Interviewer: The target is the tail assembly chaperone: MAVQRYGFIFKAPGMQFLTHNGRLESDTFAATLCGVAGVEEAVLVAQELLTRHVQLIELCGAFSEAEVEQVRAAIDDRIPVAAVHYSAETRQRLQQLSD

The starting nanobody, numbered sequentially along its chain, is: EVQLVESGGGVVQPGGSLRLSCAASGFTFSDYMMHWVRQAPGKGPEWVSSISRDFDWTLYADSVKGRFTISRDNSKNTLYLQMNSLRPEDTALYYCARTKPGSNSYPFDGDGFDYSSQGTLVTVSS

In silico complex, binder last:
Amino acid sequence: MAVQRYGFIFKAPGMQFLTHNGRLESDTFAATLCGVAGVEEAVLVAQELLTRHVQLIELCGAFSEAEVEQVRAAIDDRIPVAAVHYSAETRQRLQQLSD
Amino acid sequence: EVQLVESGGGVVQPGGSLRLSCAASGFTFSDYMMHWVRQAPGKGPEWVSSISRDFDWTLYADSVKGRFTISRDNSKNTLYLQMNSLRPEDTALYYCARTKPGSNSYPFDGDGFDYSSQGTLVTVSS
């Protein structure tokens, strides 16, 4: 595995990147954790992560396929963008959490 | 009383540069993320840029990315906007704003601010 710098973007209500961010590091690996409230902010965050030489952006499972494509387009697909994929079983269990 | 007082506006030719300043008083400046917003004649507010309270992270609207740089000096309670490669469409009243305490509103919508400066006019024309 050659990835040494990556970003992970969480989409959730009440998040705001300039407040809700963090960094996890070892000597050879760094992850930037990014909270956003919507895809419009995620697009801006992805562009900023590129300027920090991030090699891979991962998006949480709350991003729709269309939103993932918006992020890819915003950075001209210059680095890989991947999203968390939920199994059907996981999706069903998550739906049972409502209320 | 919270006060935000901006300066540095003026008339400049296309391709020129200006630096805006926003002096803050009446609150702990270093506790707040700060924003630049502009309003062109006859238009609604347009978010320009934001900076985290510790200045580690900045965000820019697509229309200014690569040309404008937001910065802050917490020891001087001052917010800055360096504007390079100015275009006629950058003509607007520019003002600085503070995030409303407890707000989860994102500044793209032009809300989520509790205090704003009066604004300084930037005119870009040949």

Designer: All structures and binding effects here are predicted by a model, not measured.

Interviewer: What does the first round, S50→D with W57→E, do?

Designer: Predicted affinity is much lower. The binder's W57 lay against target F17, T32, E48, L49 and R52, while its S50 grazed target L18. The variant has no reliable pose. Negative charges probably suit these partly hydrophobic surroundings poorly, though the two effects can't be separated.

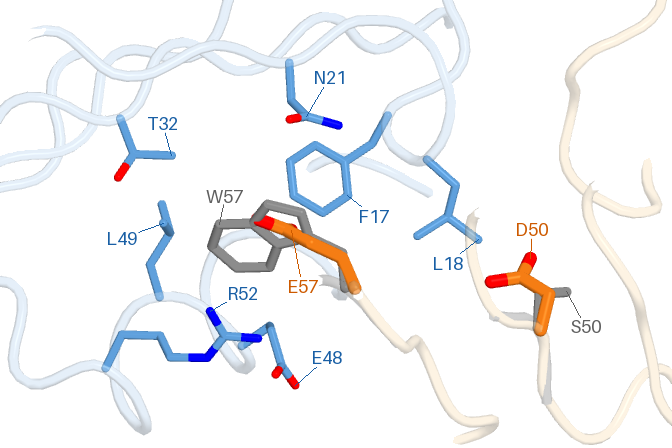
W57→E and S50→D overlaid on the parent's pose near target F17, L18, E48 and R52, with old side chains gray, new ones orange and target residues blue. Here and below, any dashes link polar atoms that lie close in one sampled model; the text follows the consensus of the predictions, so the two can differ.

Interviewer: And S50→T alone?

Designer: It lowers predicted affinity. Serine only brushed target L18, yet with threonine the binder cannot be confidently placed. There may be little room for an added methyl group.

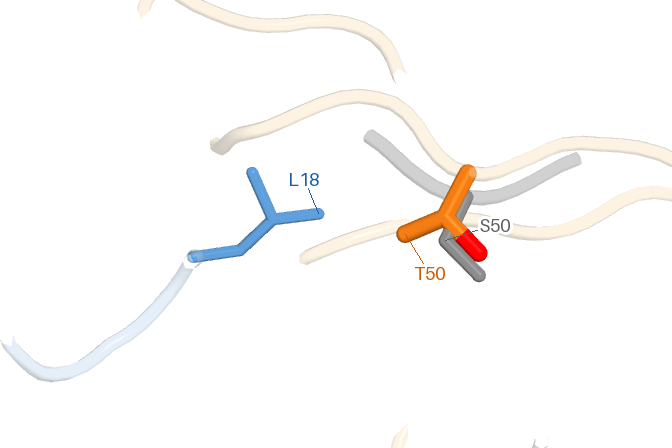
S50→T beside target L18.

Interviewer: What about Y106→G?

Designer: Predicted affinity is lower. The tyrosine rested against target Q16 and E41, and glycine leaves the pose uncertain. Having no side chain at all may make this binder loop too flexible.

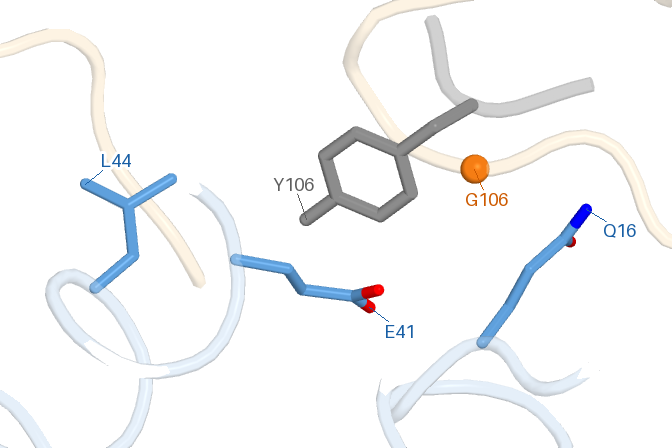
Y106→G near target Q16, E41 and L44.

Interviewer: Next door, what does P107→A do?

Designer: Predicted affinity is essentially unchanged, so the parent stays. Proline hardly reached target Q16 and alanine makes no lasting contact, suggesting there is little to lose in this parent.

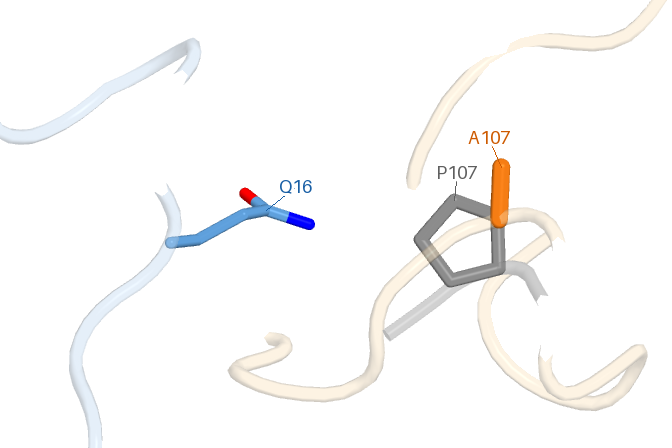
P107→A beside target Q16.

Interviewer: How does M33→N fare?

Designer: Predicted affinity is higher, and this becomes the parent. Methionine lay against Q16 and L18 in a target loop. Asparagine keeps the L18 contact and hydrogen-bonds to target T19, while binder S103 gains a backbone hydrogen bond to target Q16. A short amide seems well matched to the threonine's polarity.

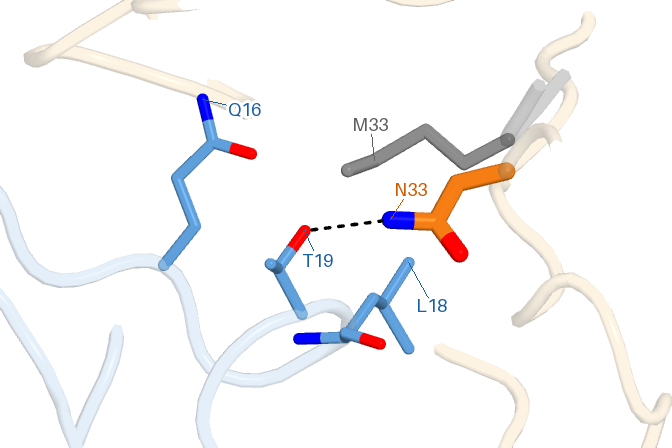
M33→N with target Q16, L18 and T19.

Interviewer: On that parent, S50→M with Y106→Q?

Designer: The pair gives far lower predicted affinity. Methionine presses more closely on target L18, and glutamine meets target A37 instead of the tyrosine's current partners, Q16 and L18. Binder W57 even gains a hydrogen bond to target N21. Crowding at binder position 50 is plausible, but either mutation could be responsible.

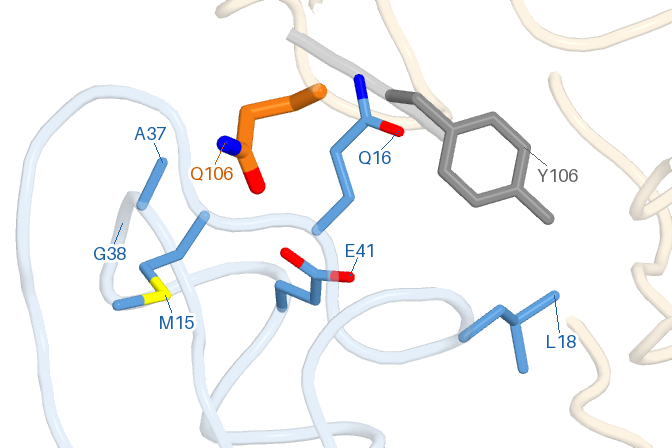
Y106→Q among target Q16, L18, A37 and E41.

Interviewer: What happens with N33→Y and Y106→A?

Designer: Predicted affinity is much lower. Tyrosine keeps asparagine's contacts with target L18 and T19 and adds a hydrogen bond to the L18 backbone. Alanine gives up target Q16 and L18, just skimming E41. Although new hydrogen bonds appear elsewhere, binder S52 loses target L18 and binder S103 loses its bond to Q16. The bulky ring may disturb the fit against this target loop.

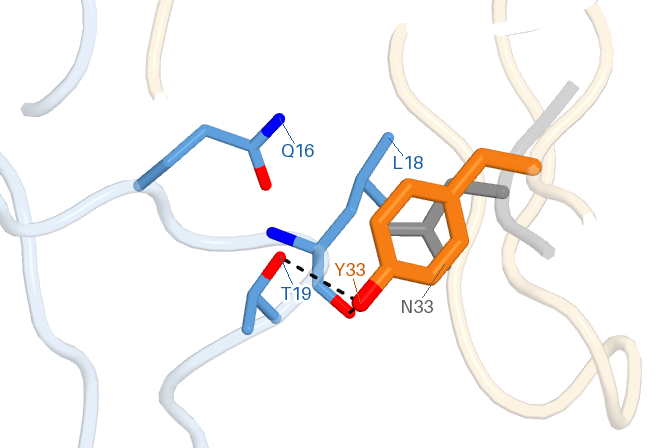
N33→Y with target Q16, L18 and T19.

Interviewer: And Y106→A paired with G110→I?

Designer: That raises predicted affinity, and both mutations carry forward. Alanine only grazes target Q16 and E41, while binder P107 now reaches target L18, which the tyrosine had touched. Binder S103 loses its hydrogen bond, and neither glycine nor isoleucine at 110 steadily touches the target. The contacts don't clearly explain the gain, but the result casts suspicion on N33→Y in the previous round.

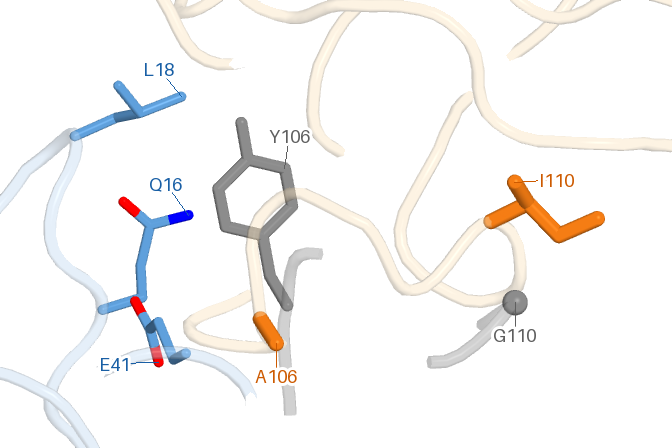
Y106→A and G110→I, with target Q16, L18 and E41.

Interviewer: What comes of N104→Y with S105→H?

Designer: Lower predicted affinity. Histidine preserves serine's backbone hydrogen bond to target Q16. Tyrosine still sits against target G14 but lacks asparagine's hydrogen bond to that residue's backbone. That loss may matter, though this round doesn't isolate it.

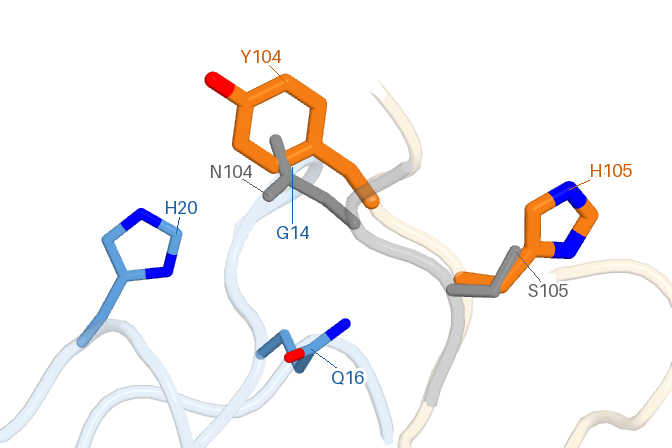
N104→Y and S105→H near target G14, Q16 and H20.

Interviewer: How about W57→F with A106→F?

Designer: Predicted affinity ends up far lower. At binder position 57, phenylalanine retains target F17, T32 and R52 and picks up N21, but loses E48 and L49 on the helix. It is probably too small to span tryptophan's site. At binder position 106, the new ring leans on target A37 and E41, and binder P107 loses its E41 contact.

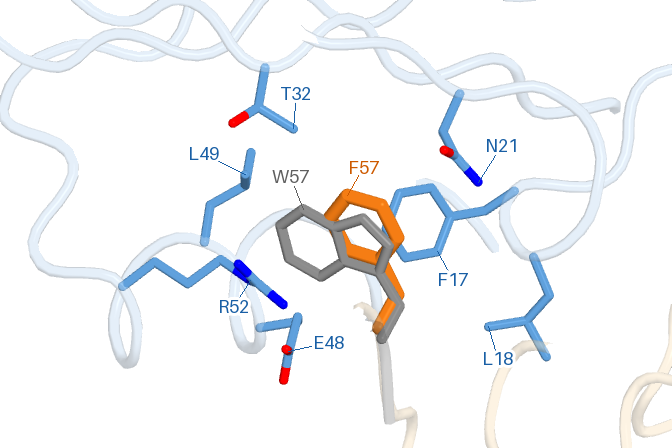
W57→F among target F17, N21, T32, E48, L49 and R52.

Interviewer: Then S50→T together with D56→G?

Designer: Predicted affinity is lower than the parent's. Glycine keeps the backbone hydrogen bond to target R52, and threonine, like serine, brushes target L18. The changes lie nearby: binder N33 loses its bond to target T19, binder S52 leaves L18, and binder W57 trades target T32 for L18, C34 and V45. Since S50→T was unfavorable alone, it may contribute here too.

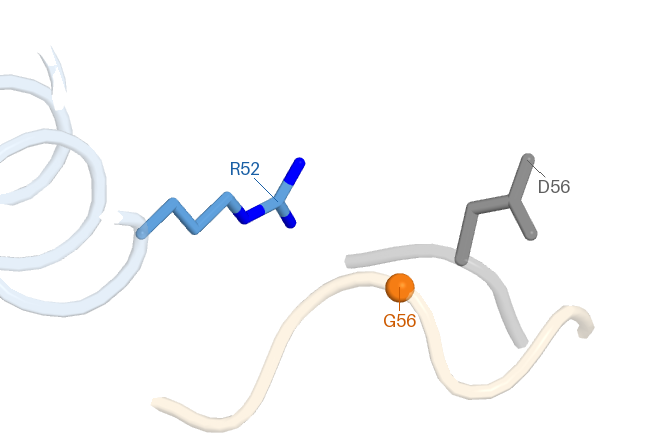
D56→G beside target R52.

Interviewer: What do N33→V and F108→Y do?

Designer: Together they lower predicted affinity. Valine still touches target L18, but its side chain cannot hydrogen-bond to T19. Tyrosine keeps phenylalanine's contacts with target E40, E41 and L44 and adds a hydrogen bond to the E41 backbone. Losing the T19 bond is a likely cost, though the added hydroxyl could carry its own.

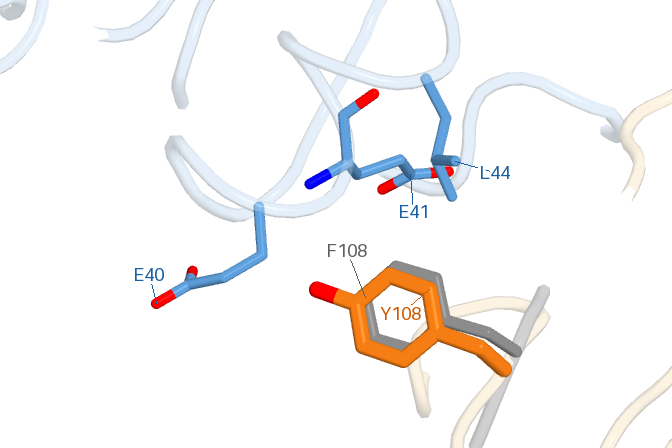
F108→Y against target E40, E41 and L44.

Interviewer: And D56→T with F108→V?

Designer: Predicted affinity is much lower, and the binder adopts a different pose. Threonine has no stable contact where aspartate made the backbone hydrogen bond to target R52. Valine leaves target E40, E41 and L44 for F17, C34, V45, E48 and L49, overlapping the site binder W57 held. The aromatic ring may help set the binder's orientation.

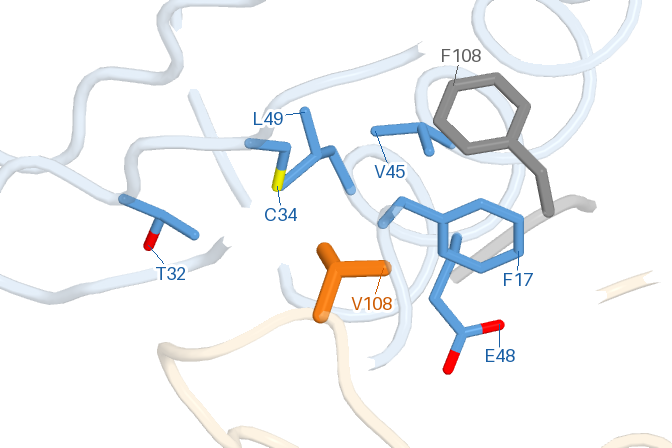
F108→V, with the parent overlaid on the new pose, near target F17, C34, V45, E48 and L49.

Interviewer: What does P107→L do by itself?

Designer: It sends predicted affinity far lower. In this parent, proline nestles against target Q16, L18 and E41. Leucine loses Q16, and the pose shifts. Alanine was tolerated earlier, albeit when this position had little contact, so leucine's bulk may matter more than the loss of proline's rigidity.

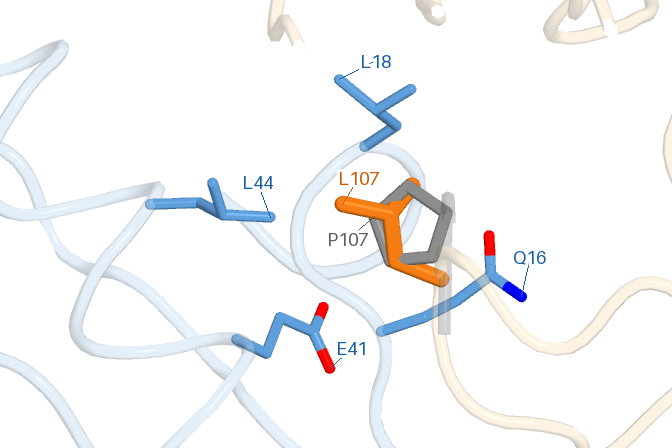
P107→L among target Q16, L18, E41 and L44.

Interviewer: What about W57→F with A106→S?

Designer: Predicted affinity is far lower here as well. Serine, like alanine, only skims target Q16, while phenylalanine again loses target E48 and L49, this time reaching N21 and R23. The same loss in both W57→F rounds suggests the larger ring matters, although that mutation never appears alone.

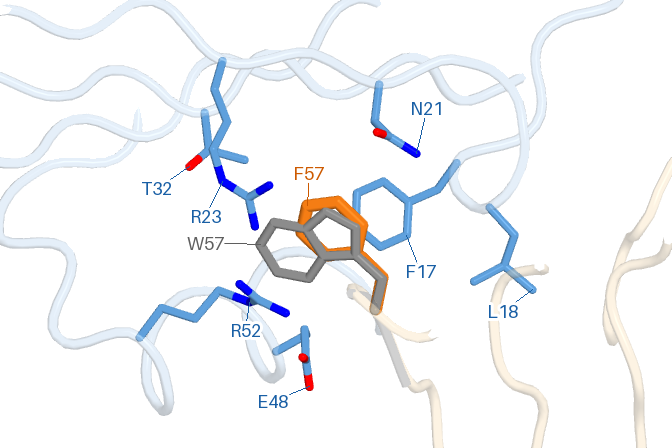
W57→F among target F17, N21, R23, T32, E48 and R52.

Interviewer: How do F55→G and T58→A fare?

Designer: Predicted affinity is higher, and both are kept. Neither phenylalanine nor glycine at 55 holds a target contact. Threonine lightly touched target E48 and R52, and alanine grazes only E48. These contacts don't explain the gain; perhaps smaller neighbors help the binder's D56 and W57 settle.

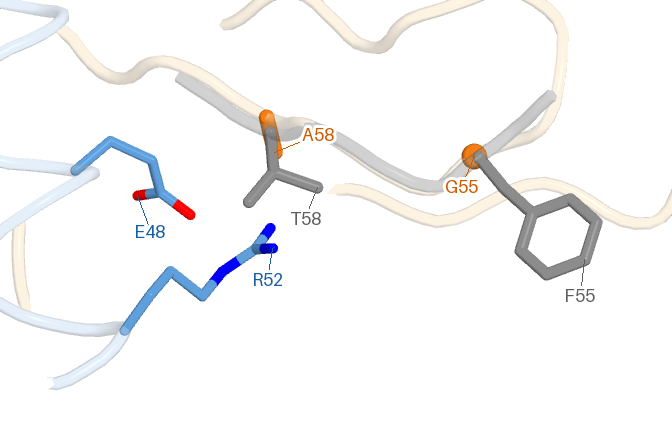
F55→G and T58→A, with target E48 and R52.

Interviewer: Which design ranks best overall?

Designer: That one, combining M33→N, F55→G, T58→A, Y106→A and G110→I. Its modelled interface is confident, and its predicted affinity is much higher than the starting design's. Its sequence is: EVQLVESGGGVVQPGGSLRLSCAASGFTFSDYNMHWVRQAPGKGPEWVSSISRDGDWALYADSVKGRFTISRDNSKNTLYLQMNSLRPEDTALYYCARTKPGSNSAPFDIDGFDYSSQGTLVTVSS

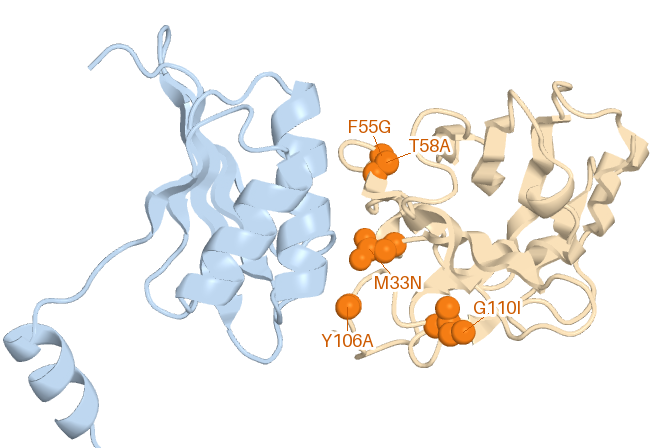
The final complex, with the target pale blue, the binder pale orange and side chains that differ from the start as orange spheres.

Interviewer: So what does this target want from a binder?

Designer: The predictions favor two aromatic anchors: tryptophan at 57, spanning target F17, T32, E48, L49 and R52, and phenylalanine at 108, against helical E40, E41 and L44. Even charged target residues offer hydrocarbon stretches for a ring to rest on. Binder W47 and L59 also cover target L44, while binder D56 and K65 hydrogen-bond to target R52 and Q47, respectively.

Along the target loop, they favor compact polar residues: binder N33 bonding to target T19, binder N104 to the target G14 backbone, and binder S105 making a backbone bond to target Q16. Serine at 50 and proline at 107 suit the space around target L18. Alanine at 106 is favored together with isoleucine at 110, as is glycine at 55 with alanine at 58.

They argue against enlarging binder positions 50 or 107, putting glycine at 106, or shrinking the anchors, though the anchor evidence comes from paired mutations. Extra contacts alone are a poor guide, since several variants gain hydrogen bonds and still have lower predicted affinity.